# Editing a minibinder against a bacterial DUF1801 protein

A tryptophan sits on a strand of our target, a bacterial DUF1801 domain-containing protein, in a site it shares with tyrosines and positively charged side chains. Facing it is a 74-residue minibinder with three helices. Nothing here is tested at the bench: the structures and all changes in binding are a model's predictions.

Target sequence: MRINAKTLDEYFAATGERKSDISQLHKIISSEVPDLKPYLFDGMSITMVGYGTMHYKSKSGREGDWPIIGLANQKNYISLYICLAKDGKYLPETYGDKLGKVNCGKSCIRFKKLSDLNLETTKFLLKEADKLSKDPSNYQF

Starting binder: DLLDELRRLFEELRREIKKMKNPELREIAMRKAEEIVKEMEREFAKNGDDDEVYDKFMYKYRDLAFEVLFGNFN

A model of the two together, with the target as the first chain:
């Protein structure tokens, strides 16, 4: 969902009852991938905290910038985006069965609260995404 | 209401699909969007303004929006 925020602190303040979980996730991501600097990202009807940026050119003919990792507050859930693939599959969809009480799309992990998430597997995926992000040829799928 | 929000999101997504340069991927994406919207309308008609139905179709919206962005339809 869109969130009217101009700073990361304003974003976290606007997350309501999820502020503790989202703020703690932000600290975990920042600790695991410190070279991927956080910023506010506005996507397709979504405002999120982005970590690092990749420039992509897609088969659909779209070109632009997207966060390597994204943390979003949604109406009824939290989304963690990990937007890199290995061996033709996105990291979240590859490890979905090991991520805890979650719903996985291709590049996103959806959960209700931090305790639903398997942090060990999540930290592993964060580090894999950081590693893959260092070669821009990995931005095209 | 929850259904009206999803209708607006899928309308915006269809506009983005029309901007796709690859005509084969554009047709695949449009067909997926139409199928999701038909299923969404039926389930809201059956269940009303239900948060679980909303989440189900919000997930489908976000998945399709990502595929439209990156052109990965499998």
């Amino acid at each position: 969902m869109r969130i009217n925020a101009k700073t990361l602190d304003e974003y976290f303040a606007a997350t309501g009852e999820r502020k503790s979980d989202i703020s703690q996730l932000h600290k975990i991501i920042s600790s695991e991938v410190p070279d991927l600097k956080p910023y506010l990202f506005d996507g397709m009807s979504i405002t999120m905290v982005g970590y690092g940026t990749m420039h992509y050119k897609s088969k659909s003919g779209r070109e632009g910038d997207w966060p390597i990792i994204g943390l979003a507050n949604q109406k009824n859930y939290i989304s963690l985006y990990i937007c890199l693939a290995k061996d033709g599959k996105y990291l979240p969809e590859t490890y979905g069965d090991k991520l805890g009480k979650v719903n996985c799309g291709k590049s996103c992990i959806r959960f209700k609260k931090l305790s639903d998430l398997n942090l060990e597997t999540t930290k592993f995926l964060l580090k894999e995404a950081d590693k893959l992000s260092k070669d821009p040829s990995n931005y095209q799928f | 209401d929850l259904l009206d929000e999803l209708r607006r999101l899928f309308e915006e997504l269809r506009r983005e699909i029309k901007k796709m340069k690859n005509p084969e991927l554009r047709e695949i994406a449009m067909r997926k969007a139409e199928e999701i919207v038909k299923e969404m309308e039926r389930e809201f008609a059956k269940n009303g303004d239900d948060d679980e139905v909303y989440d189900k179709f919000m997930y489908k919206y976000r998945d399709l929006a990502f595929e439209v962005l990156f052109g990965n339809f499998n």

Each trial edits the parent, the best design so far, and is judged against it.

## D63M and E67F

If the binder carries D63M and E67F, does it bind more strongly? No, it is predicted to bind far more weakly, and the starting design remains the parent.

On the parent's third helix, D63 forms a salt bridge with target R110, and E67 with target K106. Neither hydrophobic replacement can pair with a positive charge. That is a plausible cost, but the variant cannot be placed reliably on the target, so its contacts are unknown.

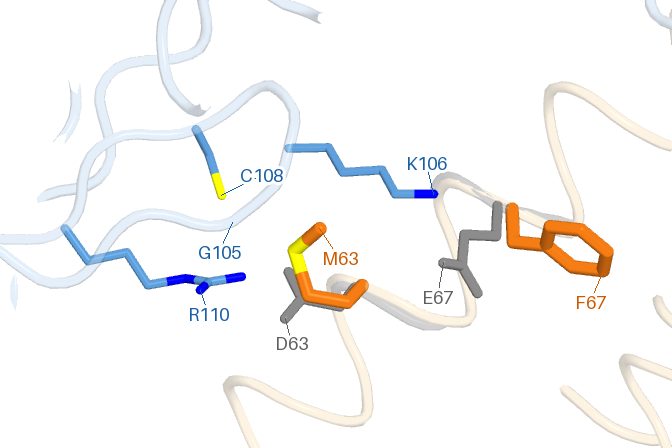
D63M and E67F, laid onto the parent's pose near target K106 and R110, with old side chains gray, new ones orange and target residues blue. Dashes in these pictures mark polar contacts in a single prediction; the description keeps to bonds found in a majority of the models.

## Y54W and R62V

Does the variant with Y54W and R62V retain less affinity than the parent? Yes, it is predicted to retain less, and both edits are dropped.

Both lie on the third helix. Tryptophan rests against target K75 much as tyrosine does. Binder R62 hydrogen-bonds to the backbone of target M44 and S45 and touches I46, whereas valine only leans on target Y81. Losing those polar bonds seems the likelier cost.

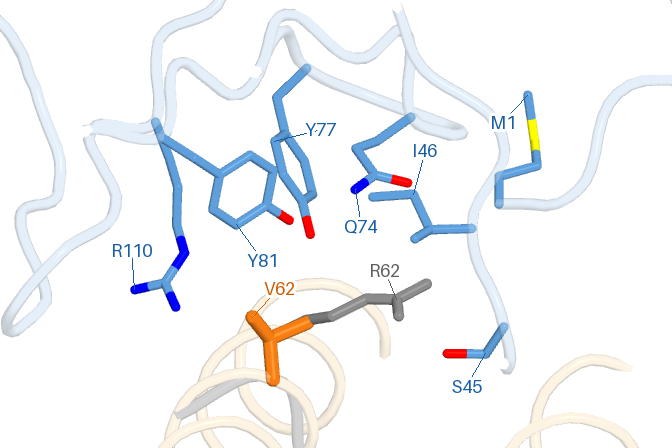
R62V, with target S45, I46 and Y81.

## L2N, E34N and M58A

Do L2N, E34N and M58A make the binder stickier? No, it is modelled as about equally sticky, so the parent stays.

At the start of the first helix, asparagine turns leucine's nonpolar contact with target K75 into a hydrogen bond. On the third, alanine nearly gives up methionine's contact with target Y77. Binder position 34 stays off the interface. A gain and a loss may cancel, or neither may matter much.

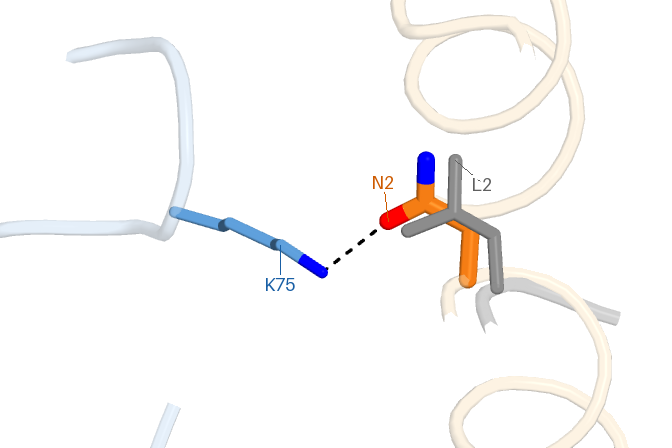
L2N, with target K75.

## L2N, R15K and E52K

Is the variant with L2N, R15K and E52K an improvement or a regression? An improvement in predicted binding, and it becomes the parent.

Binder N2 again hydrogen-bonds to target K75, while positions 15 and 52 have no lasting contact before or after. Elsewhere, binder E16, K19 and M20 gain contacts with target R62, and binder L69 loses its own. Since L2N also appears in a neutral trial, we cannot credit it alone.

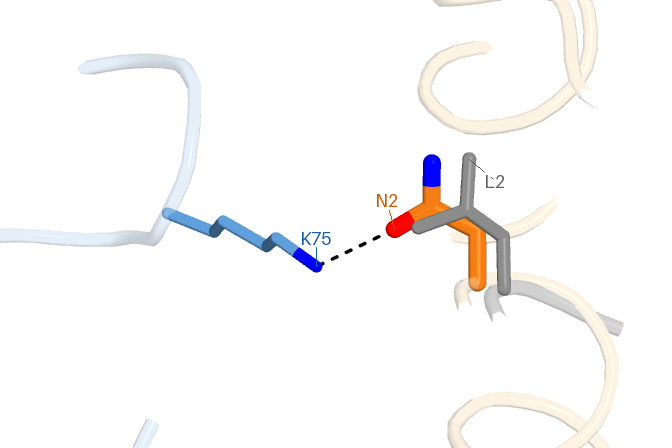
L2N beside target K75.

## E12D, R62A and A65G

With E12D, R62A and A65G, does the binder become less sticky? Yes, the model predicts a weaker hold, and we keep the parent.

On the first helix, E12 has a salt bridge to target R2 and a hydrogen bond to target S45; the shorter aspartate keeps neither. Alanine at binder position 62 loses the bonds to the target's backbone and only grazes target R110. Glycine at 65 gives up a faint touch on target M44 and may also loosen the third helix.

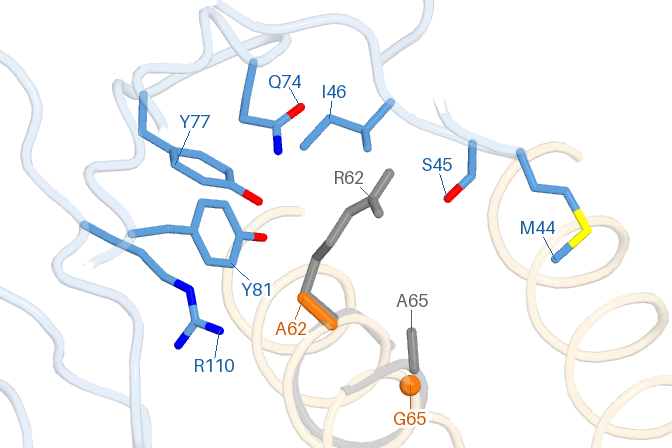
R62A and A65G, with target M44, S45, I46 and R110.

## L25Q and Y59E

Would L25Q and Y59E strengthen binding? No, predicted binding weakens sharply, and neither is kept.

Binder L25, on the second helix, lies against target K59, a contact glutamine loses. Binder Y59, on the third, spreads over target Y77, N103 and R110. Glutamate still reaches them, even hydrogen-bonding to N103, but it offers no broad aromatic face. Lost packing at either position could explain the drop.

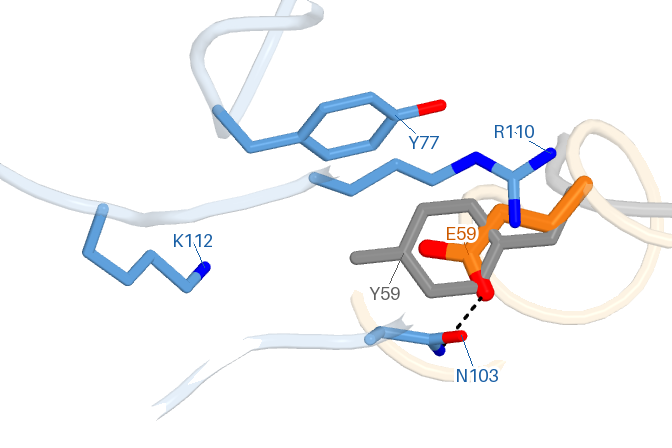
Y59E, with target Y77, N103 and R110.

## M20S, N22L and D55Q

Does the binder retain less affinity with M20S, N22L and D55Q? Yes, far less by the prediction, so the parent stands.

In the parent's loop after the first helix, M20 nestles against target S60 and R62, and N22 hydrogen-bonds to the backbone of target K59 and S60. Binder D55 bonds to target N76 and pairs with K112. The edits remove bulk, a polar amide and a charge together. The model finds no trustworthy arrangement for this complex, so we cannot tell which loss matters.

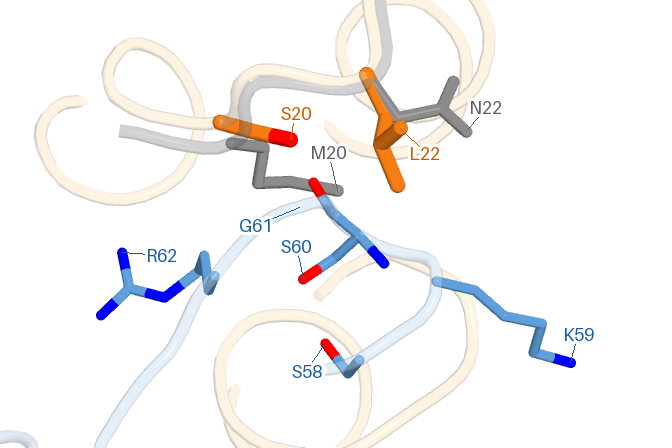
N22L and M20S, laid onto the parent's pose near target K59, S60 and R62.

## R62E and E67A

Do R62E and E67A make the binder stickier? Yes, it is predicted to be stickier, and both edits pass into the new parent.

Binder position 62 changes partners along with its charge. Arginine bonds to the backbone of target M44 and S45; glutamate instead hydrogen-bonds to target Q74, Y77, S79 and Y81 and forms a salt bridge with R110. A carboxylate suits this cluster of hydrogen-bond donors beside a positive charge. Binder E67 only brushes target K106 in the parent, so alanine probably sacrifices little. The new network is the likely source of the gain, though the edits are not tested apart.

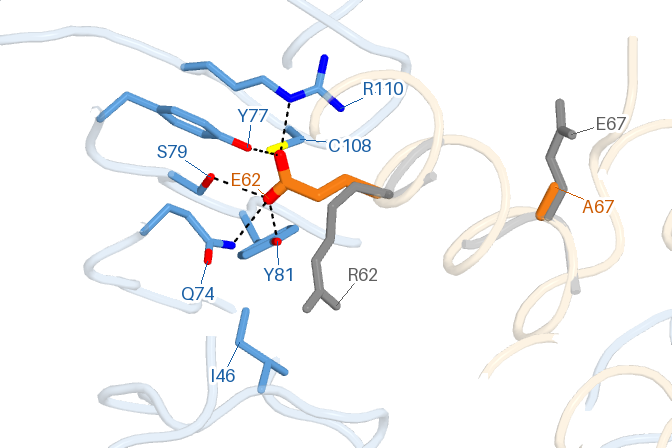
R62E and E67A, with target Q74, Y77, S79, Y81 and R110.

## E16D and Y59F

Do E16D and Y59F amount to an improvement or a regression? A regression in modelled binding, and both are set aside.

Binder E16, on the first helix, touches target M44 and holds target R62 by a salt bridge and a backbone hydrogen bond. Aspartate has the same charge but scarcely reaches R62. Phenylalanine at binder position 59 keeps tyrosine's packing but loses its hydrogen bond involving target R110. Even conservative edits, it seems, can break bonds that depend on exact geometry.

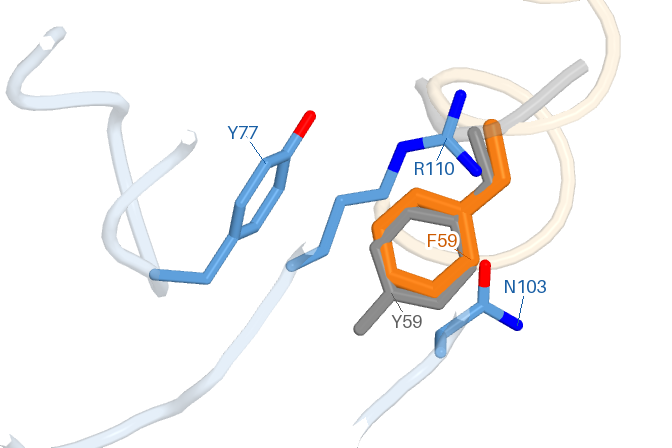
Y59F, with target Y77, N103 and R110.

## D55G, F66I and N72H

With D55G, F66I and N72H, does the binder become less sticky? No, it is predicted to be about as sticky, and the parent is unchanged.

Glycine abandons binder D55's contacts with target N76, Y77 and K112. Isoleucine at 66 still meets target W66, Y81 and C83, though not S107. In the binder's tail, asparagine touches only target Y90, while histidine adds K59 and F141 and hydrogen-bonds to Y90 and the F141 backbone. These gains may offset the losses; either way, D55 is not indispensable here.

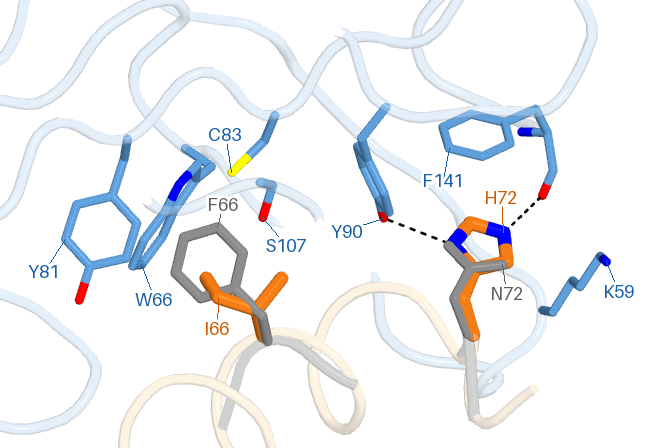
F66I and N72H, with target K59, W66, Y81, C83, Y90 and F141.

## M58K and E62F

If the binder carries M58K and E62F, does its grip tighten? No, it is expected to weaken, and we discard both.

Lysine at 58 only skims target Q74 and Y77, where methionine sits against Y77. Phenylalanine at 62 lies against target S45, I46 and Q74 but forfeits glutamate's hydrogen bonds and its salt bridge to target R110. The added nonpolar contact apparently cannot repay these losses.

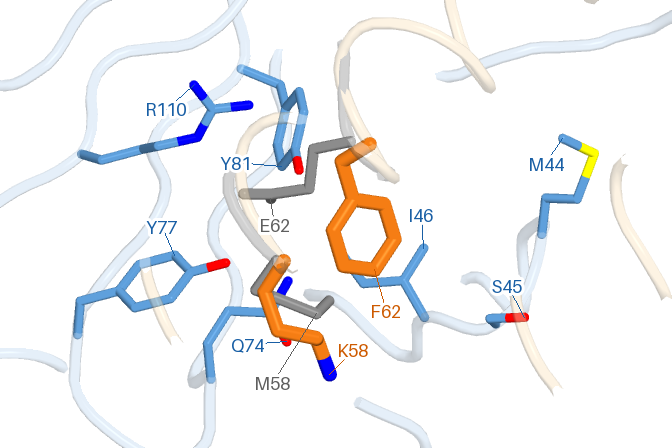
E62F and M58K, with target S45, I46, Q74, Y77 and R110.

## K21A and D55L

Does the variant with K21A and D55L retain less affinity? Yes, much less is predicted, and the parent stays.

In the binder's loop, alanine keeps lysine's backbone bond to target S60 but loses contact with G61. Leucine at 55 touches target Y77 without aspartate's bonds to N76 and K112. Yet the glycine variant loses those too and holds level. Perhaps a greasy side chain is unwelcome at this polar spot, or the loop suffers: binder E16, M20 and N22 all shed contacts.

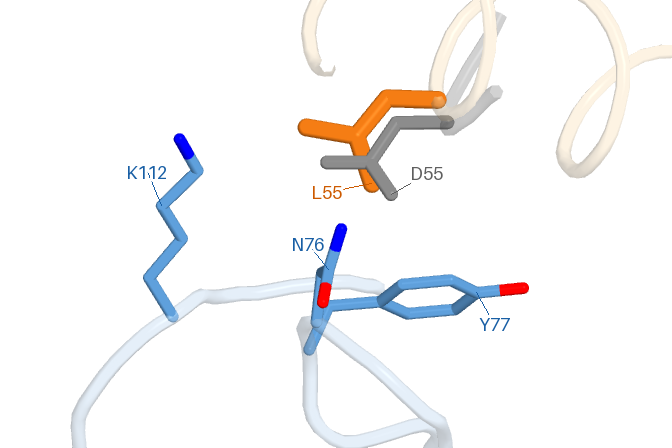
D55L, with target N76, Y77 and K112.

## E62L and F66L

Do E62L and F66L make the binder stickier? No, it is modelled as far less sticky, and neither goes forward.

Leucine at 62 trades the whole polar network for contact with target I46. A turn along the helix, leucine at 66 keeps target W66 and Y81 but loses C83 and S107. Since isoleucine at 66 appears in a neutral variant, suspicion falls more on position 62, though both may contribute.

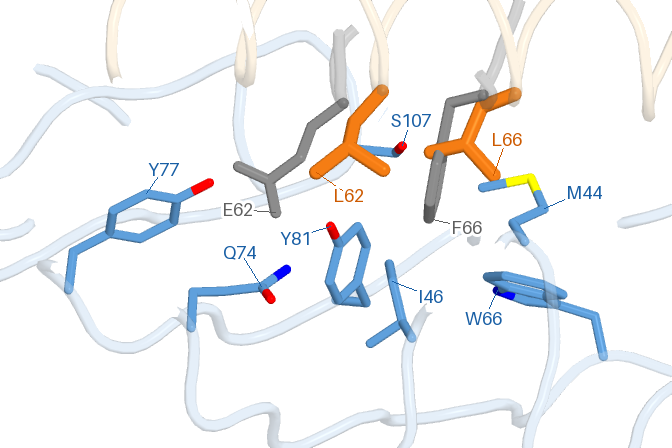
E62L and F66L, with target I46, W66, Y81 and S107.

## L9I and E41K

Are L9I and E41K an improvement or a regression? An improvement in computed binding, so this variant is now the parent.

Position 9, on the first helix, only grazes target S45 with either side chain, and position 41, on the second, stays clear of the target. Their own contacts do not explain the gain. A small shift in fit might, since binder D51 now meets target N76, binder Y61 bonds to the backbone of target M44, and binder E62 presses against target Y81.

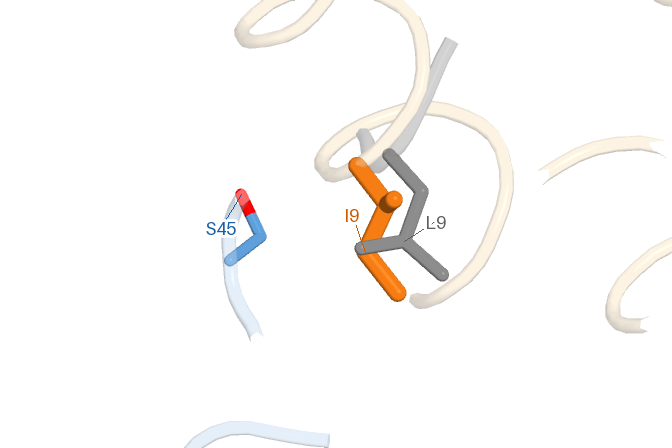
L9I, with target S45.

## E62F and F66M

With E62F and F66M, does the binder become less sticky? Yes, the prediction is less sticky, and the parent is retained.

Phenylalanine at 62 again loses the polar network, touching just target I46 and Q74. Methionine at 66 keeps target W66 and Y81 but loses C83 and C108. Both variants carrying E62F fall behind with different companion edits, which strengthens the case for glutamate.

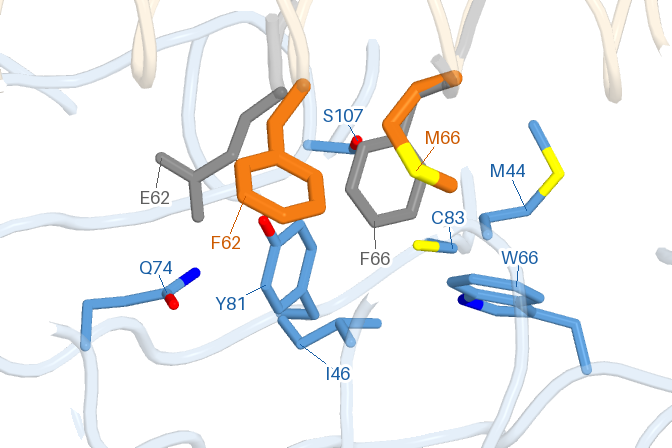
E62F and F66M, with target I46, W66, Q74, Y81 and C83.

## Y54Q, V68I and N74M

Would Y54Q, V68I and N74M strengthen binding? No, predicted binding stays about the same, and the edits are not adopted.

Glutamine at 54 lies against target K75 as tyrosine does. Isoleucine at 68 preserves valine's contact with target M44 and its backbone bond to S60. At the binder's tip, methionine loses a backbone hydrogen bond with target K106, apparently at little net cost.

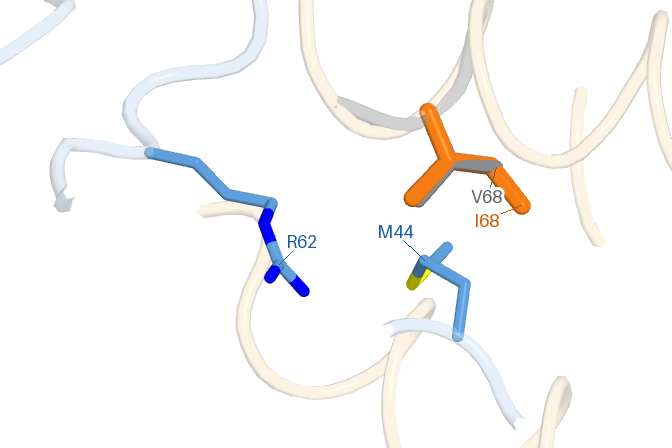
V68I, with target M44 and R62.

## D63W and A65I

Does the binder retain less affinity with D63W and A65I? Yes, it is predicted to retain less, so both are dropped.

Tryptophan at 63 exchanges a salt bridge with target R110 for a glancing touch. Isoleucine at 65 meets target M44, as alanine already does, and binder F66 loses target C108. As with D63M, removing the charge is a plausible cost, though crowding could contribute.

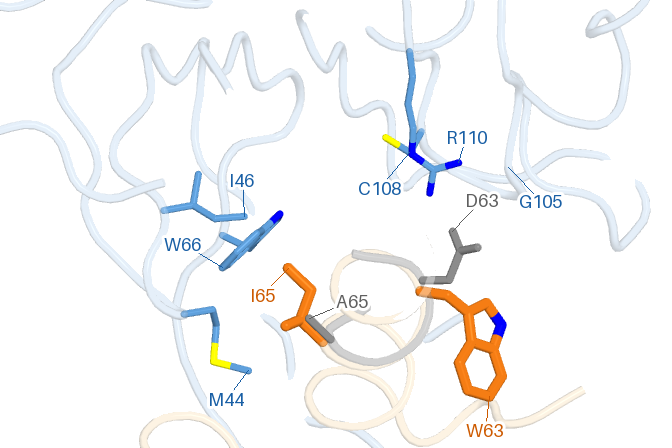
A65I and D63W, with target M44, C108 and R110.

## Y59W, E62I and N72T

Do Y59W, E62I and N72T make the binder stickier? No, it is predicted to be less sticky, and the parent stands.

Tryptophan at 59 keeps tyrosine's packing partners and hydrogen-bonds to target Y77, but loses the bond to R110. Isoleucine at 62, like leucine, is left with only target I46. In the tail, threonine gives up target K106 and hardly reaches Y90. The missing glutamate network is again the leading suspect.

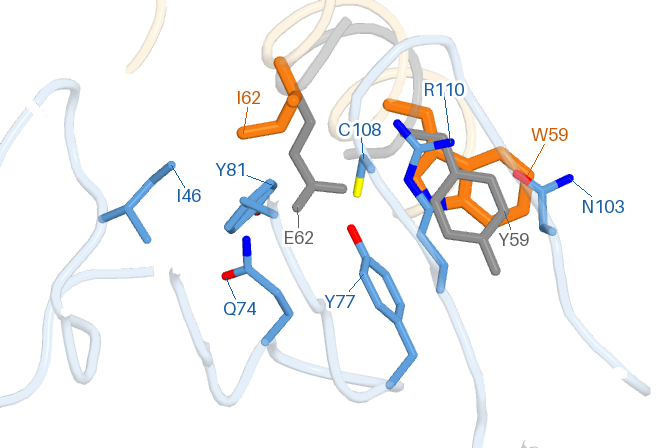
E62I and Y59W, with target I46, Y77, N103 and R110.

## What this target wants

The best design carries L2N, L9I, R15K, E41K, E52K, R62E and E67A. It is predicted to bind far better than the starting design, with a confidently modelled interface.

Final binder: DNLDELRRIFEELRKEIKKMKNPELREIAMRKAEEIVKEMKREFAKNGDDDKVYDKFMYKYEDLAFAVLFGNFN

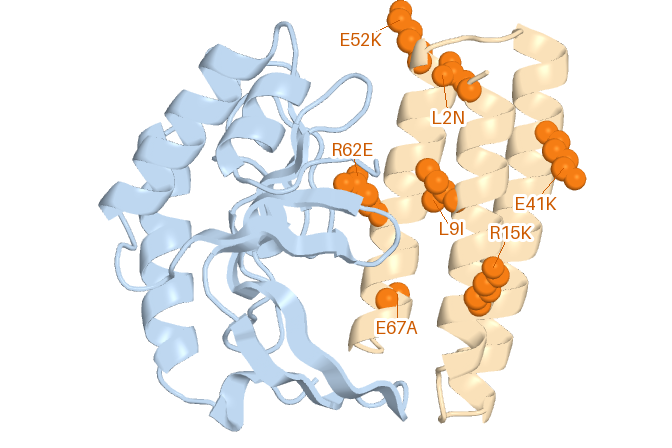
The final complex, with the target pale blue, the binder pale orange and side chains that differ from the start as orange spheres.

The predictions favor a third helix with a polar half and a hydrophobic half. Binder position 62 is best as glutamate, among target Q74, Y77, S79, Y81 and R110, with binder D63 and Y59 also engaging R110. Further along, binder F66, L69 and F70 supply nonpolar side chains around target W66, and there is some latitude for isoleucine at 66 and 68.

They also favor keeping the second patch, where binder E16 has the length to reach target R62 and the loop from binder M20 to N22 holds target K59 to R62 through packing and backbone bonds. Binder position 54 looks more forgiving, and asparagine at 2 suits target K75.

Because edits arrive in groups, the warnings are inferences. The predictions argue against hydrophobic residues at binder positions 62 and 63, against replacing Y59, and against shortening E16 or stripping the loop's side chains.